An exposed sheet of strands that mixes greasy side chains with acidic ones sets a binder an awkward chemical problem: covering the hydrophobic surface without stranding the charges beside it. The site here belongs to a PEP-CTERM sorting domain-containing protein from Thalassomonas, and the binder is a helical minibinder of 70 residues. All structures and binding effects are model predictions, and experiments might show otherwise.

Target sequence: MRNFLILLAFLTGFNAHAGLIDIDLSAGQVLPGETLDITVTARDFGEFDYFDLDFTFDTTIFALDLGSIVTDLDPFGFVTSQTATGLAISFIDFAANSGDFLLAGFTLTALSPGSSSFTFQPDGSFYAPGNPTPLAGIDLSATASAQVLAQVPEPAGSALLLLSLAGLAFSRRVKR

Starting binder: SDDSERNREQMAEIMIEYAEDIKEELEENPDADDDERREIAESLLKLLKTTPVSREERRLVFAIIHALAN

Predicted structure:
Amino acid sequence: MRNFLILLAFLTGFNAHAGLIDIDLSAGQVLPGETLDITVTARDFGEFDYFDLDFTFDTTIFALDLGSIVTDLDPFGFVTSQTATGLAISFIDFAANSGDFLLAGFTLTALSPGSSSFTFQPDGSFYAPGNPTPLAGIDLSATASAQVLAQVPEPAGSALLLLSLAGLAFSRRVKR
Amino acid sequence: SDDSERNREQMAEIMIEYAEDIKEELEENPDADDDERREIAESLLKLLKTTPVSREERRLVFAIIHALAN
């Protein structure tokens, strides 16, 4: 009976996620020159002391503010670099981390009209202390999208409507 | 291009060899101070962060450095 319980726990472990990453955006649509805040949150992580991740977005549509990057992870181990396709994030620490934490928060500036997705490359990996095999079951499938709108000129009709209302108000004053 | 790749590979080999040599020296002295081991590991990690190596190479070197700290 004990061996069956150990086997059952082992089998259920194979189907569980070891960690999940969420991507949250402050808005779905912005104008050129406006900012978009991105929050990357880790949940239910097992122990790890090392990872490499590539975060991808269209760098012709959004520009990263490198100085805006924040994390819950120890700054000693936290390394970021801007790439042609987005942002590379790495972490190396002698003490293990686990659980729920802010992996990275940062700000983008909208450059040009267009649509961008926000995704992690699937070859990203996390490693437990002393284990050369990547953590199994990490879910990097989160995705988000945002659009930079073309600036729309104020409609001439709105201006004409306002002038028409002002004219009507003036006319009523004069005519009784 | 070819020269850049060869130089990067040479730096990675030197870094790996250096970290392995230090690990072997500390293993031959099992009474080495835990604080000293951690200070050496931290210095090597700072060097690794500035060394132009691939992600695979960095992971391999980190495994050696991590073993020094533990």
């Amino acid at each position: 009976m004990r061996n069956f319980l150990i086997l059952l726990a082992f089998l259920t472990g194979f189907n569980a996620h070891a960690g999940l990453i969420d991507i949250d955006l402050s808005a779905g649509q912005v104008l050129p020159g406006e900012t978009l805040d991105i929050t990357v949150t880790a949940r239910d992580f097992g122990e790890f002391d090392y990872f490499d991740l590539d975060f991808t977005f269209d760098t012709t549509i959004f520009a990263l503010d490198l100085g805006s990057i924040v994390t819950d992870l120890d700054p000693f181990g936290f390394v970021t670099s801007q790439t042609a396709t987005g942002l590379a994030i790495s972490f190396i620490d002698f003490a293990a981390n686990s659980g729920d934490f802010l992996l990275a928060g940062f700000t983008l500036t909208a450059l040009s009209p267009g649509s961008s997705s926000f995704t992690f490359q699937p070859d990203g990996s996390f490693y437990a202390p002393g284990n050369p095999t990547p953590l199994a079951g990490i879910d990097l499938s989160a995705t988000a999208s945002a659009q930079v709108l073309a600036q729309v000129p104020e409609p001439a009709g709105s201006a004409l409507l306002l002038l028409s209302l002002a004219g009507l108000a003036f006319s009523r004053r004069v005519k009784r | 291009s070819d020269d850049s790749e060869r130089n990067r590979e040479q730096m990675a080999e030197i870094m790996i060899e250096y970290a392995e040599d230090i690990k072997e020296e500390l293993e031959e002295n099992p009474d080495a101070d835990d604080d000293e081991r951690r200070e050496i590991a931290e210095s090597l990690l700072k060097l690794l962060k500035t060394t132009p190596v691939s992600r695979e190479e960095r992971r391999l070197v980190f495994a050696i450095i991590h073993a020094l700290a533990n």

## Round 1: A41D

The binder's Ala41 lies in helix 2, with unknown partners because the starting design cannot be placed reliably on the target. What does A41D do to the strength of the complex?

It is predicted to weaken it. The placement stays uncertain, so contacts offer no explanation.

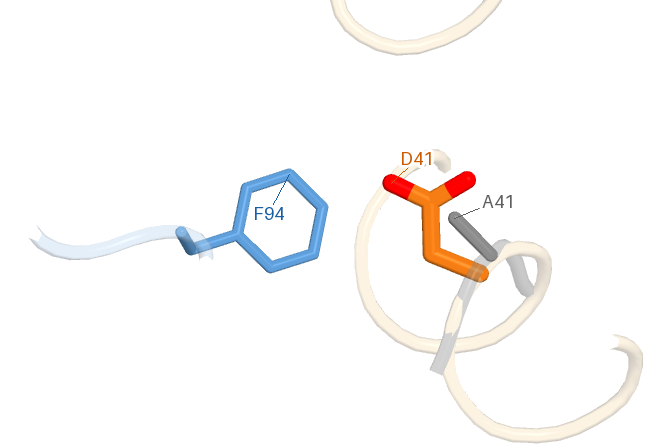
A41D near target Phe94, with the old binder laid onto the new pose, the old side chain in grey, the new in orange and the target in blue. Dashes in these pictures mark polar contacts in a single prediction; the text follows the consensus of the predictions, so the two can differ.

## Round 2: R58E

Arg58, in the binder's helix 3, likewise has no assignable partner. Does R58E favour binding or disfavour it?

It strongly favours predicted binding and is carried forward. The binder now adopts a well-defined position, with Glu58 hydrogen-bonded to target Ser90. Reversing the charge may also ease repulsion with the binder's own Arg55 and Arg59.

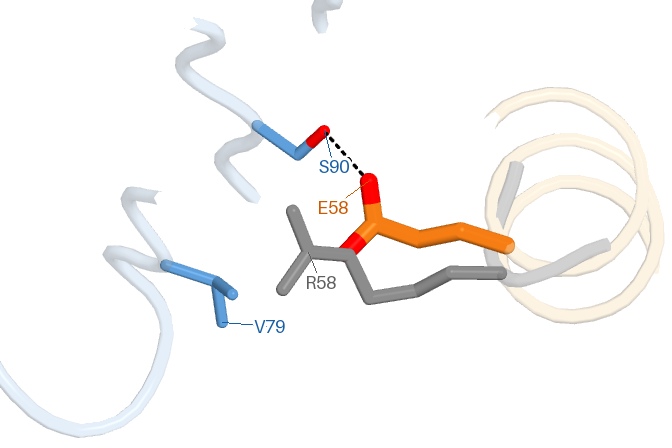
R58E with target Val79 and Ser90, the old binder laid onto the new pose.

## Round 3: K46E

Lys46, in the binder's helix 2, makes no lasting contact with the target. True or false: compared with the best design so far, K46E changes binding very little.

False; predicted binding improves, and the mutation is kept. Glu46 rests against target Phe76. It may also steady its helix by pairing with binder Lys49, one turn away.

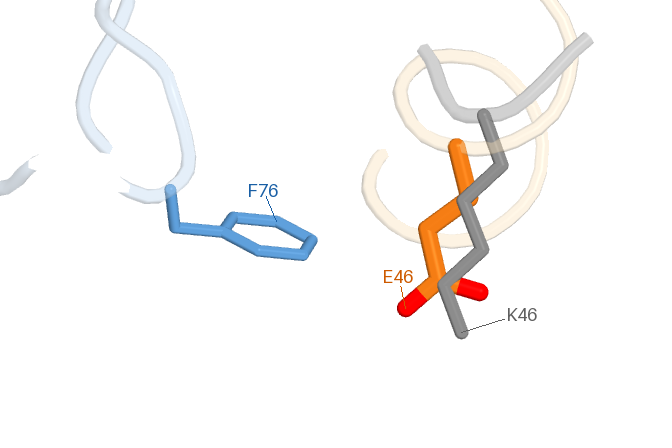
K46E beside target Phe76.

## Round 4: Y18W

The binder's Tyr18 sits in helix 1, away from the interface. How does Y18W affect the strength of the complex?

It weakens the modelled complex. Trp18 does not engage the target either, so contacts leave this unexplained, though the larger ring might disturb the fold.

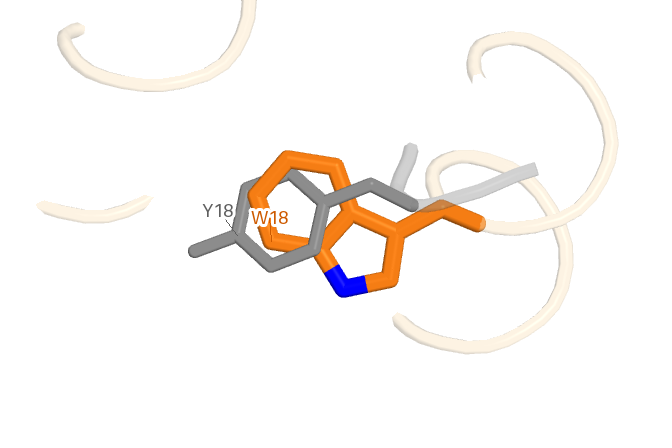
Y18W, with no target residue near enough to draw.

## Round 5: H66R

His66, in the binder's helix 3, lies against target Tyr50 and hydrogen-bonds to Asp49 and the Ala128 backbone. Does H66R help binding or hinder it?

It greatly hinders predicted binding. Yet Arg66 forms a salt bridge with target Asp49, touches Tyr50, Ile92 and Tyr127, and hydrogen-bonds to the backbones of Ala128 and Asn131.

The cost seems to fall on helix 2: binder Ala41 and Glu42 leave target Phe94, Ala41 meets target Phe76 instead, and binder Leu45 trades target Ile92 for Gly77. The longer arginine probably shifts the binder off this hydrophobic patch.

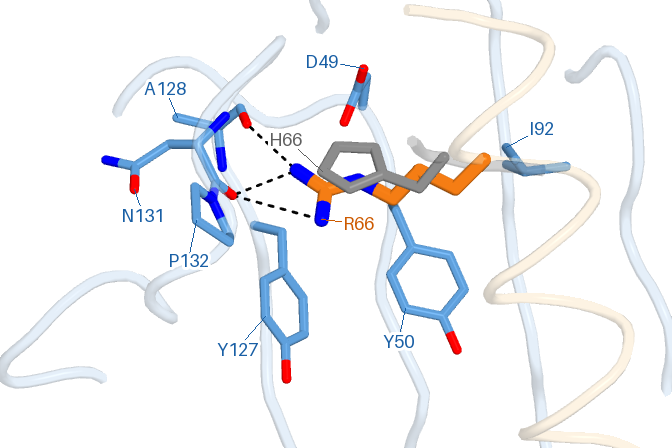
H66R among target Asp49, Tyr50, Ile92, Tyr127, Ala128 and Asn131.

## Round 6: L44F

Leu44, in the binder's helix 2, has no regular partner on the target. True or false: L44F leaves binding close to that of the best design so far.

False; computed binding deteriorates sharply. Phe44 also stays clear of the target, so the cause may be internal, perhaps crowding between the helices.

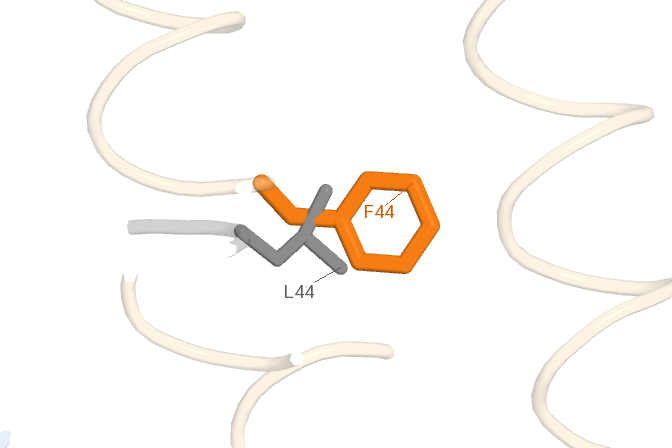
L44F, with no target residue within drawing range.

## Round 7: A69V

The binder's Ala69, at the end of helix 3, touches target Phe94. What does A69V do to the strength of the complex?

Nothing notable is predicted, and alanine stays. Val69 meets the same ring, while binder Leu45 loses target Ile92. The extra hydrophobic bulk apparently finds nothing new to cover.

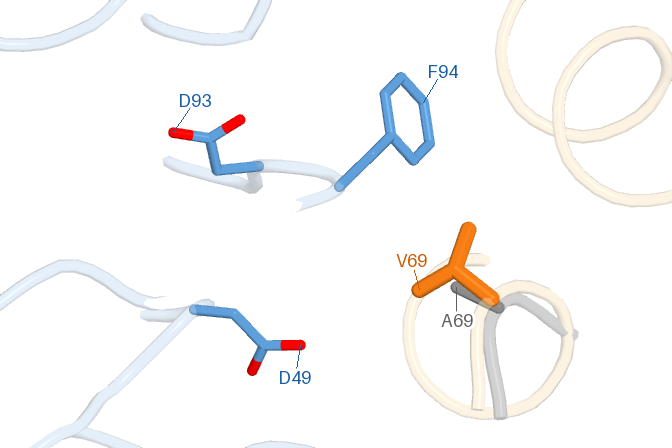
A69V with target Asp49, Asp93 and Phe94.

## Round 8: I65R

Ile65, in the binder's helix 3, nestles against target Ile92 and Phe94. Does I65R favour binding or disfavour it?

It heavily disfavours predicted binding, and the binder no longer has a reliable position. The likely reason is the cost of burying a long, charged side chain against hydrophobic partners.

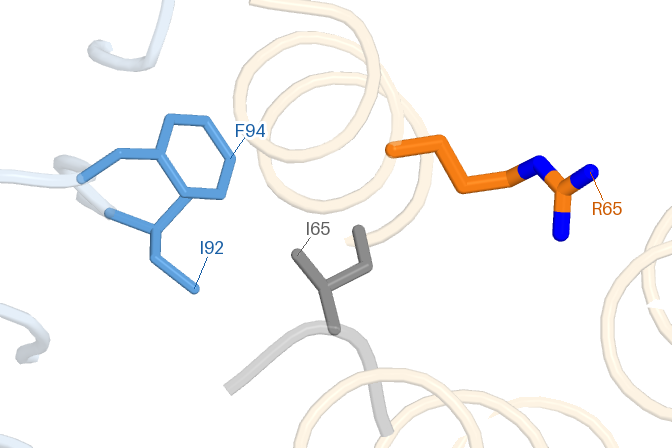
I65R with target Ile92 and Phe94, the variant laid onto the earlier design's pose.

## Round 9: F62I

The binder's Phe62, midway along helix 3, contacts target Tyr50, Val79, Ser90, Phe91 and Ile92. True or false: next to the best design so far, F62I makes little difference to binding.

False; predicted binding is far worse. Ile62 retains only Tyr50. Binder Lys49 loses target Val79, and binder His66 loses its hydrogen bond to target Ala128 while gaining contact with Ile92. A smaller, branched side chain seems unable to cover what the flat ring does.

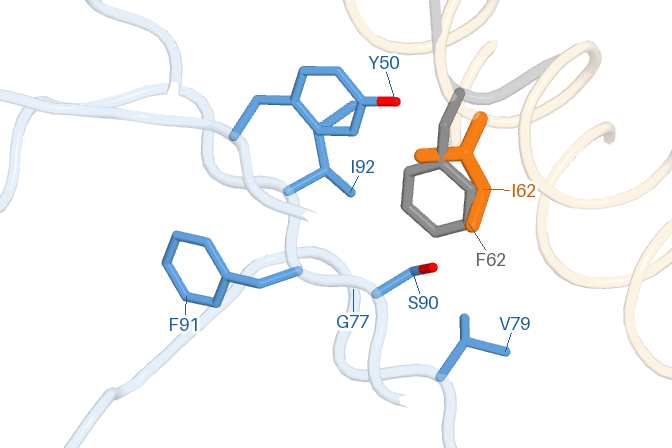
F62I among target Tyr50, Val79, Ser90, Phe91 and Ile92.

## Round 10: R55S

Arg55, early in the binder's helix 3, forms a salt bridge with target Asp54, leans on Ala88, and hydrogen-bonds to Ser90 and the backbones of Leu53 and Ile89. What happens to the strength of the complex with R55S?

It falls steeply in the prediction, and the docking becomes uncertain. Serine presumably lacks both the reach and the charge to hold this network together.

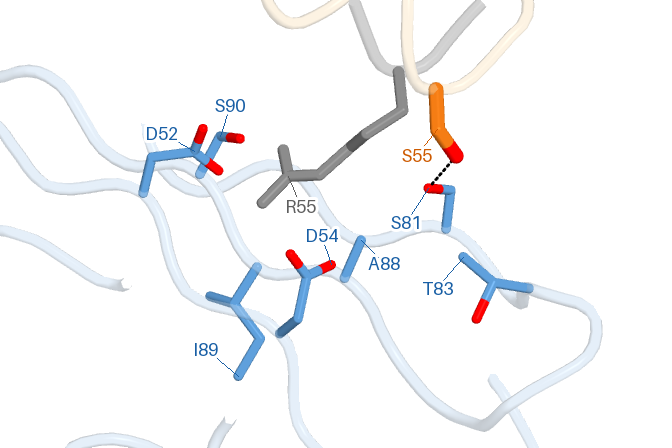
R55S with target Asp52, Asp54, Ala88, Ile89 and Ser90.

## Round 11: N70I

The binder's terminal Asn70, just past helix 3, touches target Pro129 and Gly130 and hydrogen-bonds to the Gly130 backbone. Does N70I favour binding or disfavour it?

Neither, the prediction suggests, so asparagine stays. Ile70 touches only Gly130, without the hydrogen bond, which implies that the lost contacts contribute little.

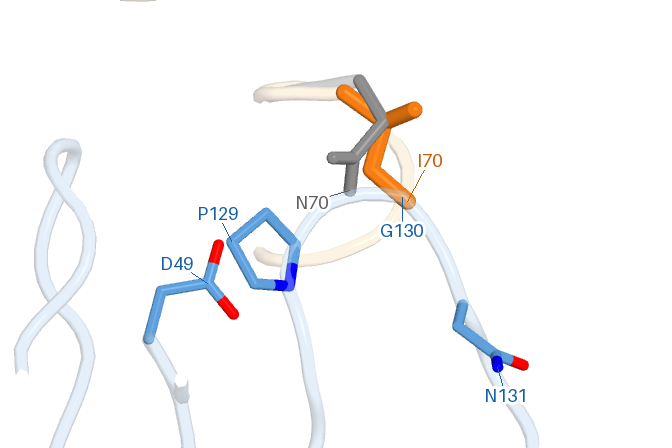
N70I near target Asp49, Pro129, Gly130 and Asn131.

## Round 12: N70D

Binder Asn70 therefore still lies along target Pro129 and Gly130. True or false: relative to the best design so far, N70D hardly alters binding.

False; modelled binding deteriorates greatly. Asp70 only touches Gly130, while binder Leu45 loses target Ile92 and binder Glu46 loses target Phe76. Isoleucine gives up the same local contacts harmlessly, so the likely culprit is negative charge near target Asp49.

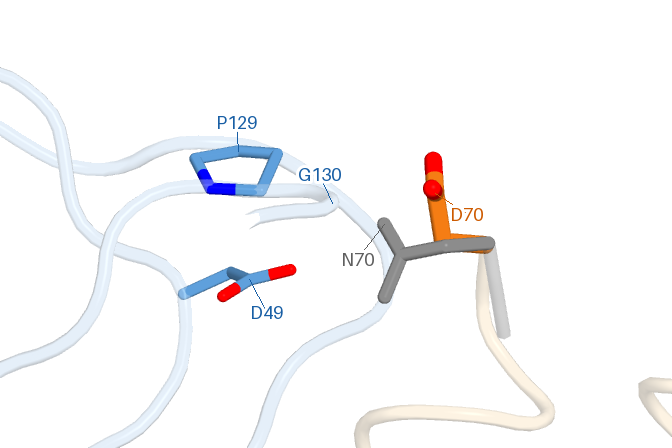
N70D near target Asp49, Pro129 and Gly130.

## Round 13: E46Y

Glu46, in the binder's helix 2, rests on target Phe76. What does E46Y do to the strength of the complex?

It is expected to weaken it. Tyr46 finds no stable partner, and the binder's Glu42, Leu45 and Lys49 lose their links to target Phe94, Ile92 and the Phe76 backbone, respectively. Binder Leu45 gains target Gly77 and binder Asn70 hydrogen-bonds to target Asp49, evidently without making up the difference. The bulky ring may unsettle how helix 2 lies.

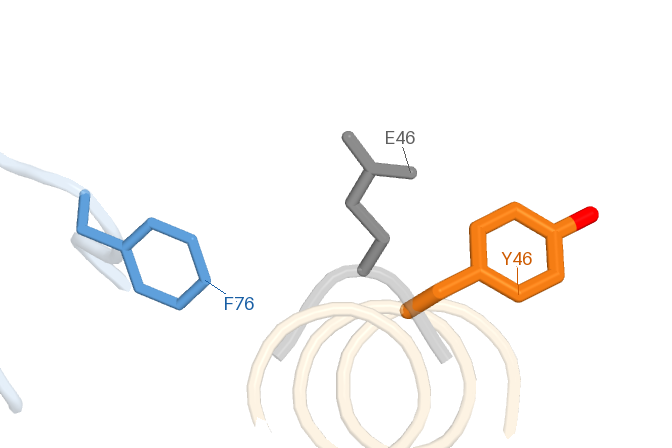
E46Y beside target Phe76.

## Round 14: F62H

Binder Phe62 covers the target patch formed by Tyr50, Val79 and Ser90 through Ile92. Does F62H work for binding or against it?

Strongly against, by prediction, and the binder cannot be placed with any certainty. Histidine is aromatic but smaller and more polar. Together with F62I, this suggests that the position needs both a broad ring and hydrophobicity.

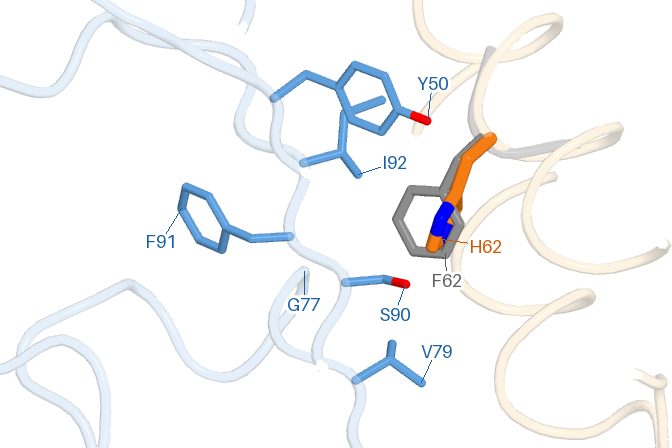
F62H among target Tyr50, Val79, Ser90, Phe91 and Ile92.

## Round 15: A69K

Binder Ala69 reaches only target Phe94 from the end of helix 3. True or false: compared with the best design so far, A69K changes binding very little.

False; predicted binding improves, and the mutation is kept. Lys69 lies along target Ile92 and Phe94, forms a salt bridge with Asp49 and hydrogen-bonds to the Asp93 backbone. It probably outdoes valine because its hydrocarbon stem suits the greasy patch while its charged tip reaches the polar rim.

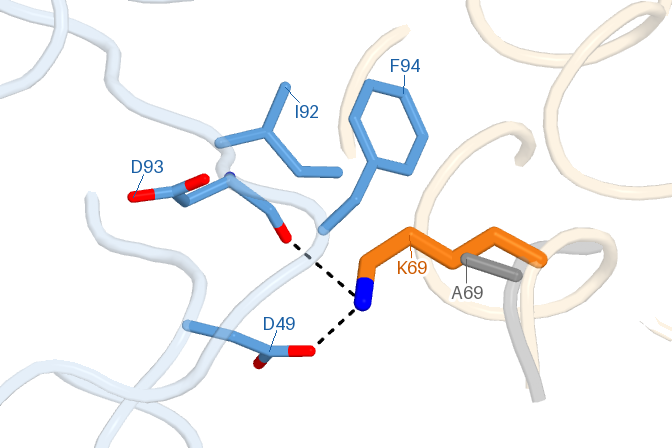
A69K with target Asp49, Ile92, Asp93 and Phe94.

## What the target asks of a binder

The best design overall carries R58E, K46E and A69K. It has a confidently modelled interface and is predicted to bind far better than the start.

Final binder: SDDSERNREQMAEIMIEYAEDIKEELEENPDADDDERREIAESLLELLKTTPVSREEERLVFAIIHALKN

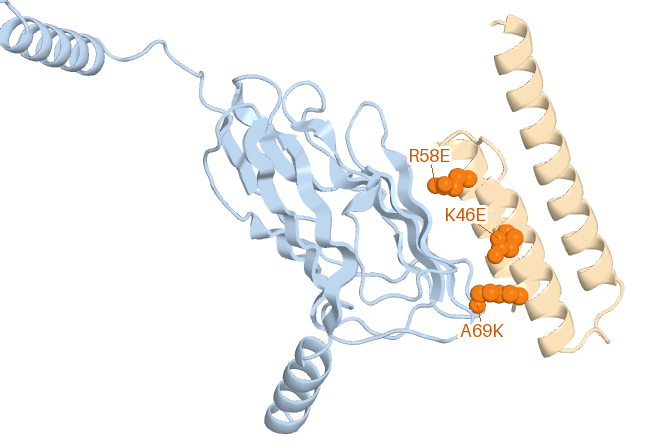
The final complex, with the target in pale blue, the binder in pale orange and the side chains that differ from the start as orange spheres.

The predictions favour an interface carried by the binder's helix 3. Its centre needs a large nonpolar ring at position 62 and a hydrophobic side chain at 65, around target Ile92. At one end, binder Arg55 ties into target Asp54 and the nearby backbone, and binder Glu58 bonds to target Ser90. Binder Arg59, never varied, pairs with target Asp52, Asp54 and Asp123. At the other end, a compact His66 and a long, positive Lys69 on the binder engage target Asp49. Helix 2 adds cover over target Phe76, Ile92 and Phe94, with glutamate preferred to lysine or tyrosine at binder position 46.

In the binder, the predictions disfavour shortening Arg55, making position 62 smaller or more polar, placing arginine at 65 or 66, and putting negative charge at 70. They also caution against extra bulk at 18 and 44, even though neither contacts the target.